The starting design was a nanobody that lay along the helices of a tetratricopeptide repeat protein from Delftia acidovorans, touching it with all three CDRs and part of the framework.

Target sequence: MTNELFAIASEAYNRRNYRKALNLFLESANSEDADSMLMLGVIYGSGKGVEIDFKRSIEWGEKSVAAGSISAILNLGITYRTIGDLVKAKNWFEKSLDAGDVEAALHLAKIYMVRELEVEKMKKYLDIVIIGKDALEIKKTEAVELRKYLFK

Starting nanobody: QVQLVESGGGLVQAGGSLRLSCAASGNIYSIKSMGWYRQTPGSQRELVATIERVGRNYAGNTNYVDSVKGRFTISGDNAKNTVYLQMSSLKPEDTAVYYCNLLQRLGDGYDVEFYWGQGTQVTVSS

In silico complex, binder last:
């Protein structure tokens, strides 16, 4: 049963048995479990139990998106940011925001903060987090602190 | 240090209803999903229902095991970091310990962590 494999894999991951977790997530993902595909993207992108492999991370992340995972959209943005492809990172974070993940706006604001050429976009995306009803309070607090940075 | 506290379990006759709650507290940075799993003695935990944390579409981003579709409804209050499982038309085979699960991201990168509650017993008598 594919759903049982995900639970076992998750427990192995939490116990830092990453190699067992990888094998179980692979088996579960072969049954088109989007959450297992998401976790394969995480494992290959972070190098837990394997060497970092951004190509496999992207491939599994895209499969997870195609299978319905909204969380995988954000992860692809993180992967491209980590690679240093900020054009693709922004595109993926915008897709995540369009899918309703308002925390993606915080990631976008941080990209524009680093570039400093896009201060108005930074402010716009920070306001999305601050005003949004769906953001966790810790994320709103972070956005407020970053916004204060704009006024020094 | 995330804590998950389940409540709402108990004994109910077949055909009855229960509502489970799971409240998450502690160091919560970025919830990606919450869900319910169940386990009987001698078995592995099986998925019951999950809900992805996505802005205004939270209710639309759910997944259910086939055996509970149409009988169970997962819902969430993301402002309170709480999910609910409304269980109706309960059958003896729904008897299990029900565990809450939370997946969150730990910061700006790839780091994720799963959290499990202690479980709440649901017993459905014939």
């Amino acid at each position: 049963m594919t759903n049982e494999l995900f639970a076992i894999a998750s427990e192995a991951y939490n116990r830092r048995n990453y190699r067992k977790a990888l094998n179980l997530f692979l088996e579960s993902a072969n049954s088109e479990d989007a959450d297992s595909m998401l976790m394969l993207g995480v494992i290959y992108g972070s190098g837990k139990g394997v060497e970092i492999d951004f190509k496999r991370s992207i491939e599994w992340g895209e499969k997870s998106v195609a299978a319905g995972s909204i969380s995988a959209i954000l992860n692809l943005g993180i992967t491209y940011r980590t690679i240093g492809d900020l054009v693709k990172a922004k595109n993926w974070f915008e897709k995540s925001l369009d899918a309703g993940d308002v925390e993606a706006a915080l990631h976008l604001a941080k990209i524009y903060m680093v570039r400093e050429l896009e201060v108005e976009k930074m402010k716009k995306y920070l306001d999305i987090v601050i005003i949004g009803k769906d953001a966790l309070e810790i994320k709103k607090t972070e956005a407020v602190e970053l916004r204060k940075y704009l006024f020094k | 240090q995330v804590q998950l506290v389940e409540s709402g379990g108990g004994l109910v006759q077949a055909g009855g209803s229960l509502r489970l709650s799971c409240a998450a507290s502690g160091n919560i940075y970025s919830i990606k999903s919450m869900g319910w799993y169940r386990q009987t003695p001698g078995s592995q935990r099986e998925l019951v229902a999950t809900i992805e944390r996505v802005g205004r579409n939270y209710a639309g981003n759910t997944n259910y095991v086939d055996s509970v579709k149409g009988r169970f409804t997962i819902s969430g209050d993301n402002a309170k970091n709480t999910v609910y499982l409304q269980m109706s038309s309960l059958k003896p085979e729904d008897t299990a310990v029900y565990y809450c699960n939370l997946l969150q991201r730990l910061g700006d990168g790839y780091d994720v962590e799963f959290y499990w509650g202690q479980g709440t017993q649901v017993t459905v008598s014939s």

Residues are numbered sequentially along each chain, without an antibody numbering scheme. All structures and binding outcomes described here came from computation, and none was measured.

CDR3 covered the target's early and middle helices, with the binder's F114 against target F6, Y13 and M39 and its Y110 against target G45, S46, I78 and T79. In CDR2, E52 met target S69 and I70, while R53 and R56 reached the target loop around D134. In CDR1, Y29 rested on target I138 and S30 hydrogen-bonded to target E103. Framework residues Y37, Q44 and L47 leaned on the target's first helix. Each mutant was compared with the parent sequence, meaning the best design up to that point.

R56N, in CDR2, left predicted binding essentially unchanged. The arginine had hydrogen-bonded to target D134 through its backbone, and asparagine did the same. A main-chain bond needs no particular side chain, which probably explains the tolerance. The parent sequence kept R56.

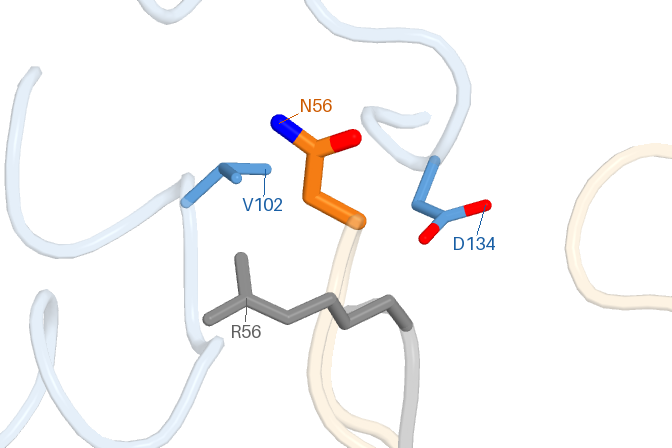
Binder change R56N beside target V102 and D134, with the old side chain in gray, the new one in orange and target residues in blue. Each close-up shows one of several predicted models, with close polar atoms joined by dashes; the description keeps to bonds found in a majority of the models.

Y58F, also in CDR2, was predicted to be harmless but no help. Neither ring made steady contact with the target in this pose, so removing the hydroxyl had little to disturb. The tyrosine stayed.

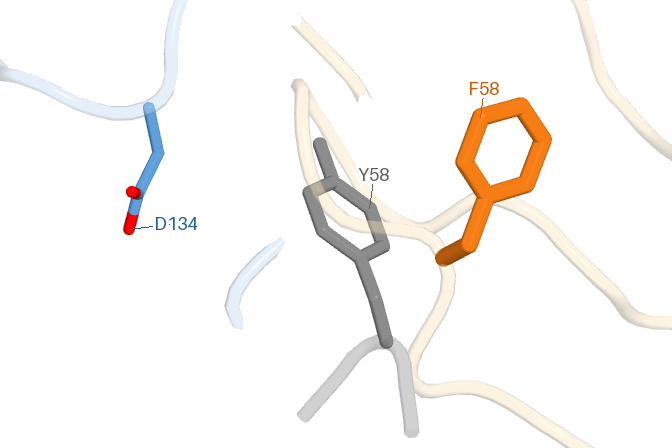
Binder change Y58F, shown with target D134.

The charge reversal E113K, in CDR3, came out ahead in the prediction. Glutamate and lysine both only grazed target N14, so the local contacts did not explain the gain. Elsewhere, the binder's L47 gained a backbone hydrogen bond with target N3 and its R56 settled against target D134, while its G55 lost a backbone bond to target G100. A longer-range effect of charge or a small shift in pose may have been responsible. This mutant became the parent sequence.

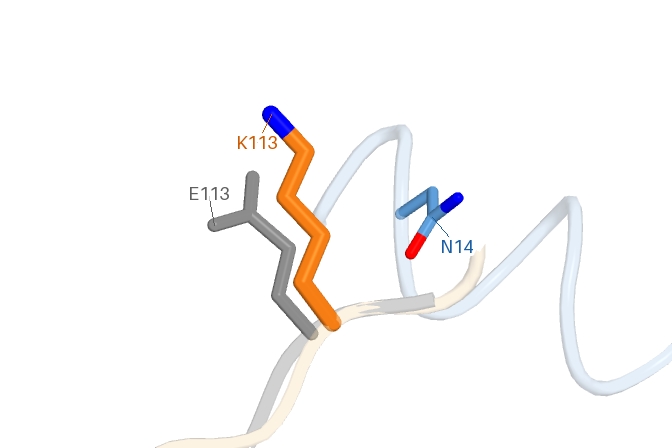
Binder change E113K near target N14.

In CDR1, S30A was expected to hurt. The serine had hydrogen-bonded to target E103, whereas alanine, lacking the hydroxyl, merely brushed target L136. Leaving that carboxylate without its small polar partner was the likely cost, and the change was dropped.

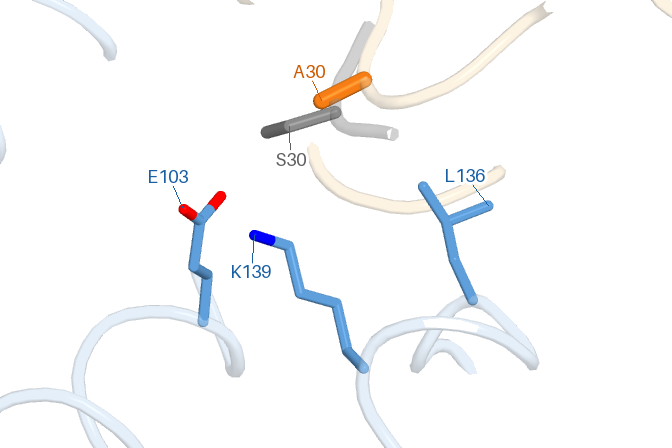
Binder change S30A with target E103, L136 and K139.

Y110R, in CDR3, was computed to be unfavorable. The tyrosine had lain across target V42, G45, S46, I78 and T79 and hydrogen-bonded to T79. Arginine bonded to the backbone of target G45 and touched T82, but gave up the broad packing, and the binder's D108 lost its salt bridge to target K110. A flexible, charged chain seemed a poor substitute for a flat ring on this largely uncharged surface, so Y110 remained.

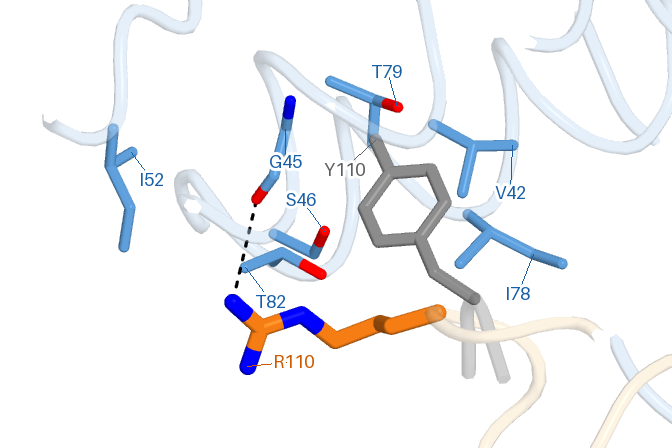
Binder change Y110R among target V42, G45, S46, I78, T79 and T82.

R56N was then made on the parent sequence carrying K113, and predicted binding was improved. In this background the arginine had rested against target K133 and D134 without a hydrogen bond. Asparagine bonded to D134 through both its backbone and its side chain, and the binder's R53 and G55 recovered their bonds to the backbones of target D134 and G100. The short amide may have let CDR2 sit more snugly. Since the same change had been neutral earlier, its value apparently depended on the surrounding sequence and pose. N56 was carried forward alongside K113.

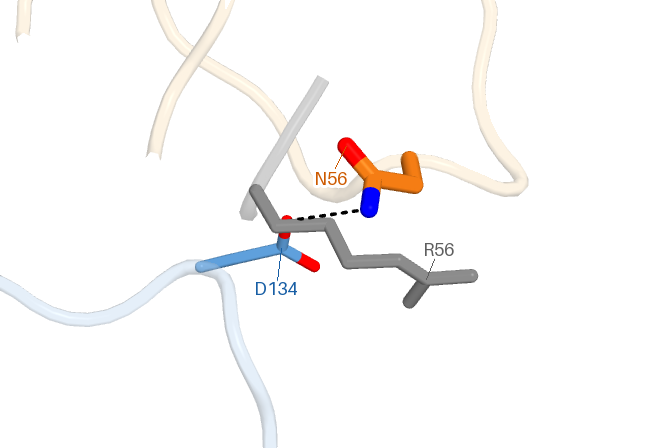
Binder change R56N at target D134, with the old binder superimposed on the new pose.

D111G, in CDR3, came out behind in the prediction. In the current parent sequence the aspartate formed a salt bridge with target K48, and glycine made no lasting contact. The binder's neighboring Y110 also lost its bond to the backbone of target T79. Losing the charge pair, and perhaps loosening the loop, could account for the result. D111 was retained.

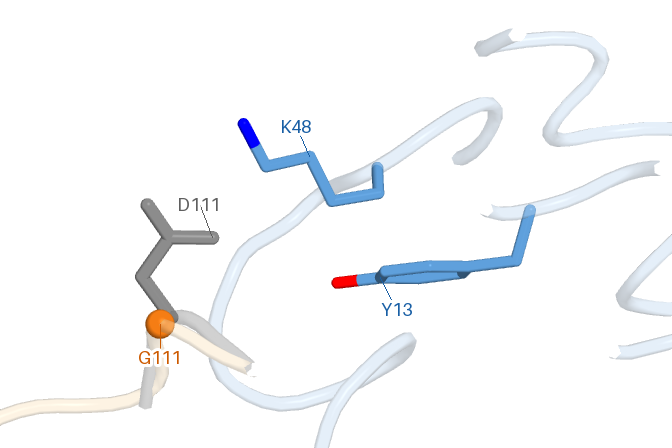
Binder change D111G with target Y13 and K48.

With Y29G, in CDR1, predicted binding was sharply reduced. The tyrosine had packed against target I138, with its backbone hydrogen-bonded to target K139, while glycine scarcely reached target L136. The binder's I28 and R53 also came away from L136, and R53 lost its bond to target D134. The ring therefore seemed to steady a whole corner of the interface, and it stayed in the parent sequence.

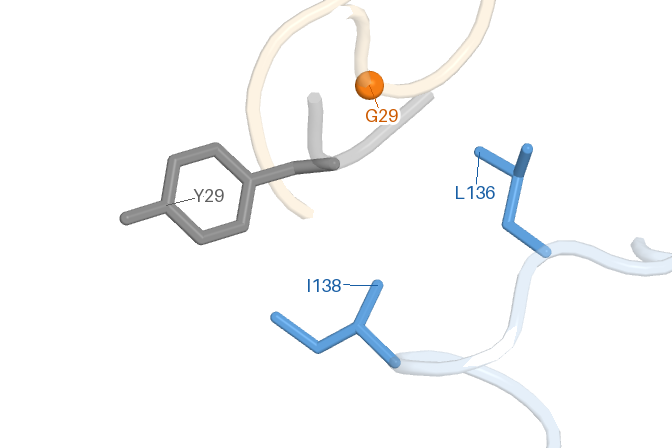
Binder change Y29G beside target L136 and I138.

S30T was predicted to be very harmful, although it added only a methyl group. Threonine packed against target L136 and did not make the serine's hydrogen bond to target E103, and the binder's I28 lost its own contact with L136. The branched side chain may have been unable to aim its hydroxyl at the carboxylate. Alanine had lost the same bond at a smaller predicted cost, so the extra bulk probably added a penalty. Serine was kept.

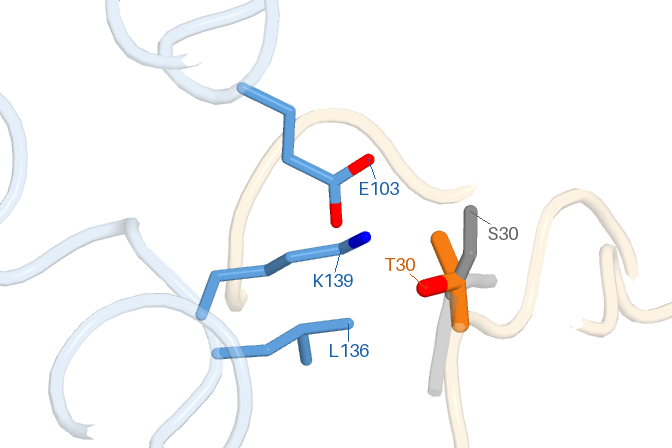
Binder change S30T with target E103, L136 and K139.

F114H, in CDR3, was computed to be strongly unfavorable. Phenylalanine had nestled among target F6, S10, Y13, N14 and M39, with a backbone hydrogen bond to N14. The histidine mutant could not be placed on the target with confidence, so it offered no new contacts to interpret. A smaller, more polar ring presumably suited this mostly hydrophobic patch badly, and the change was discarded.

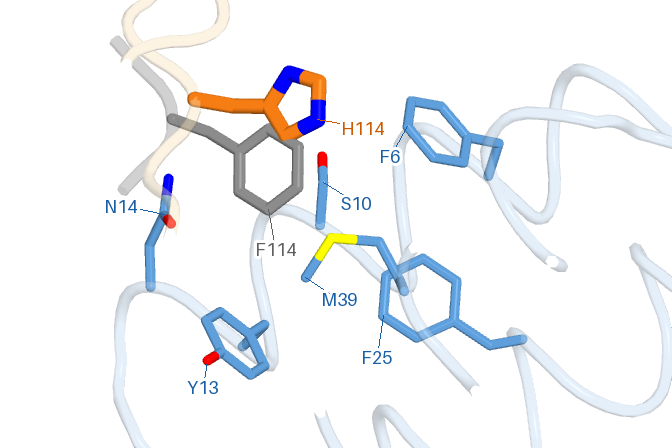
Binder change F114H with target F6, S10, Y13, N14, F25 and M39.

At CDR3 position 108, D108N was expected to hurt. The aspartate had formed a salt bridge with target K110, though it also lay near the like charge of target E142. Asparagine removed that repulsion and kept the backbone bond to target R81, but the salt bridge became an ordinary hydrogen bond. The pairing of binder D111 with target K48 disappeared too. The attraction seemed to be worth more than the repulsion cost, and D108 stayed.

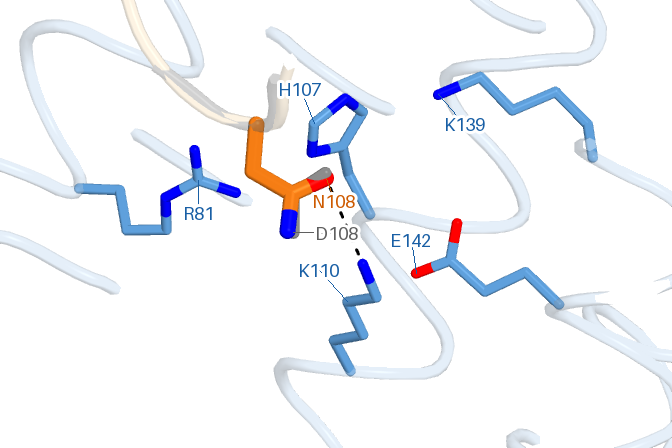
Binder change D108N among target R81, H107, K110, K139 and E142.

Y29W came out behind the parent sequence in the prediction. Tryptophan still packed on target I138, but the backbone bond to target K139 was gone, as were the contacts of the binder's framework N78 with target D134. Set beside the larger loss with glycine, this suggested that an aromatic ring did part of the job and that tyrosine had the better shape. Y29 was left in place.

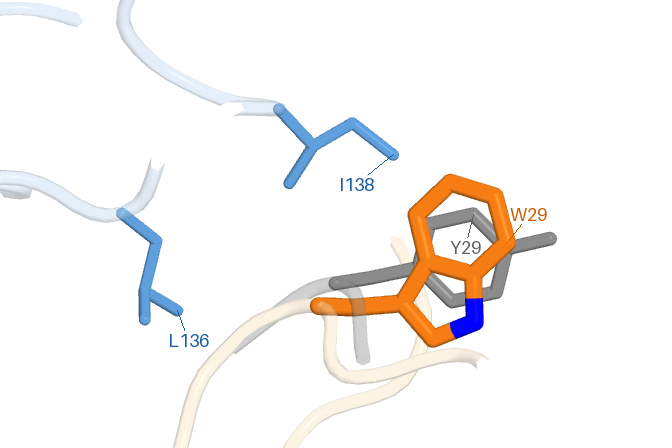
Binder change Y29W beside target L136 and I138.

E52L, in CDR2, was predicted to be severely harmful. The glutamate had hydrogen-bonded to the side chains of target S69 and S71 and to the backbone of I70 and S71, where a helix begins. The leucine mutant yielded no reliable model of the complex. A carboxylate is well suited to the exposed amides and hydroxyls at the start of a helix, and leucine can bond to neither, which was the probable reason. The glutamate was retained.

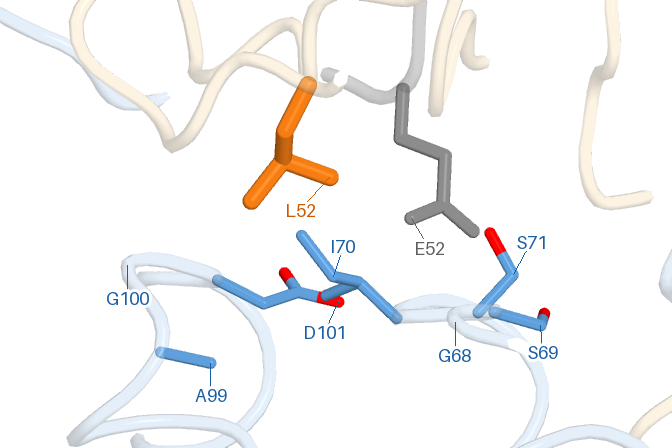
Binder change E52L with target G68, S69, I70, S71 and nearby residues.

K32Y, in CDR1, left predicted binding about where it was. Lysine had touched target S71 and bonded to its backbone, while tyrosine packed on target L38 and S71 and bonded to N75. Meanwhile the binder's R105 gained a salt bridge with target E103, but its I28 and R53 lost contact with target L136. Gains and losses appeared to cancel, and the parent sequence kept K32.

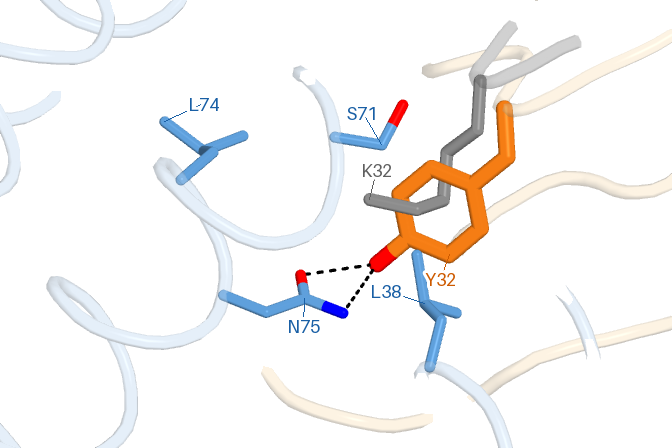
Binder change K32Y with target L38, S71, L74 and N75.

Y110K was expected to hurt a great deal. The binder's lysine touched only target T82, abandoning the tyrosine's packing from V42 to T79 and its hydrogen bonds to T79. Both positively charged replacements had thus failed to cover this surface. Arginine had at least bonded to target G45, which may be why it fared less badly. Y110 again remained.

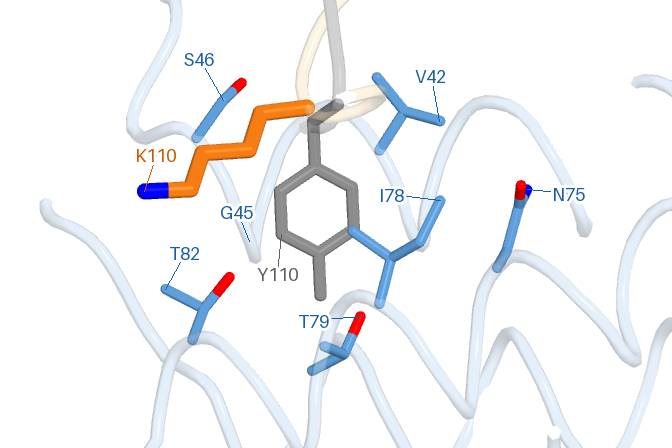
Binder change Y110K among target V42, G45, S46, I78, T79 and T82.

V112M, in CDR3, was predicted to be helpful. Valine had packed against target Y13 and M39, whereas methionine packed against target V42. The longer, flexible side chain may have fitted this hydrophobic surface better, although an exchange of neighbors did not by itself explain the gain. M112 joined N56 and K113 in the parent sequence.

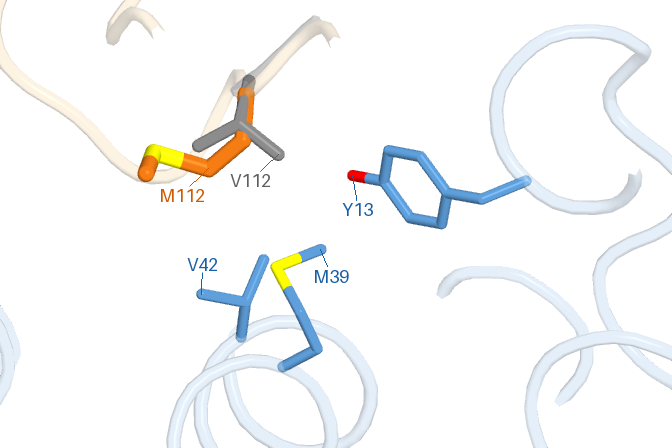
Binder change V112M with target Y13, M39 and V42.

K113E, which restored the original glutamate, was computed to be unfavorable. Once again both residues only skimmed target N14, and the differences lay elsewhere: the binder's R53 and G55 lost their bonds to the backbones of target D134 and G100, while its R105 gained a salt bridge with target E103. Lysine had now been preferred in two backgrounds, though the local contacts gave no reason. K113 stayed.

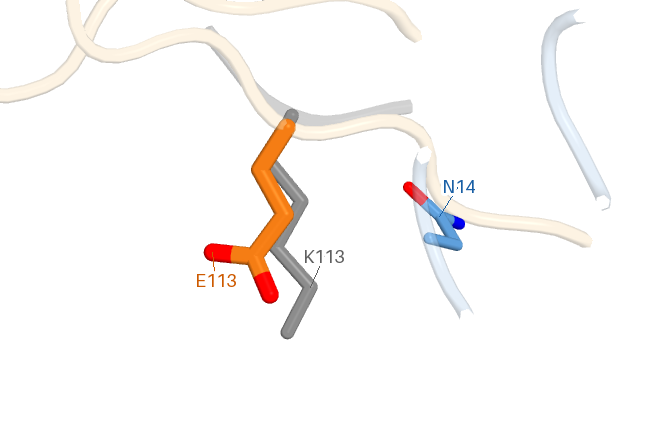
Binder change K113E near target N14.

The best design overall carried R56N, V112M and E113K. It came out far ahead of the starting nanobody in the prediction, and its interface was modelled with confidence.

Final nanobody: QVQLVESGGGLVQAGGSLRLSCAASGNIYSIKSMGWYRQTPGSQRELVATIERVGNNYAGNTNYVDSVKGRFTISGDNAKNTVYLQMSSLKPEDTAVYYCNLLQRLGDGYDMKFYWGQGTQVTVSS

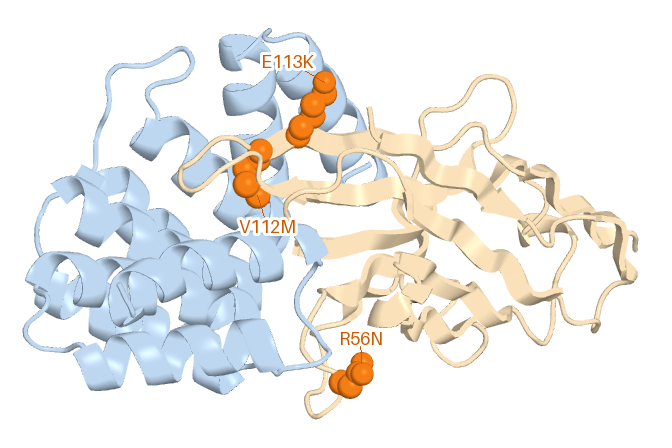
The whole final complex, with the target in pale blue, the binder in pale orange and side chains that differ from the start as orange spheres.

For this target, the predictions favored a binder with aromatic rings at three sites: F114 on the patch around target F6, Y13 and M39, Y110 across the surface from target V42 to T79, and Y29 on target I138. They also favored closely matched polar partners, with E52 at target S69 to S71, S30 at target E103, and acidic D108 and D111 facing target K110 and K48. Methionine was preferred to valine at binder position 112, lysine to glutamate at 113 and, once that lysine was present, asparagine to arginine at 56. Binder positions 32 and 58 tolerated the single alternative tried at each. The changes to avoid, by these predictions, were a positive charge at 110, a polar ring at 114, a hydrophobic side chain at 52, loss of the acid at 108 or 111, and either shrinking or enlarging the side chains at 29 and 30.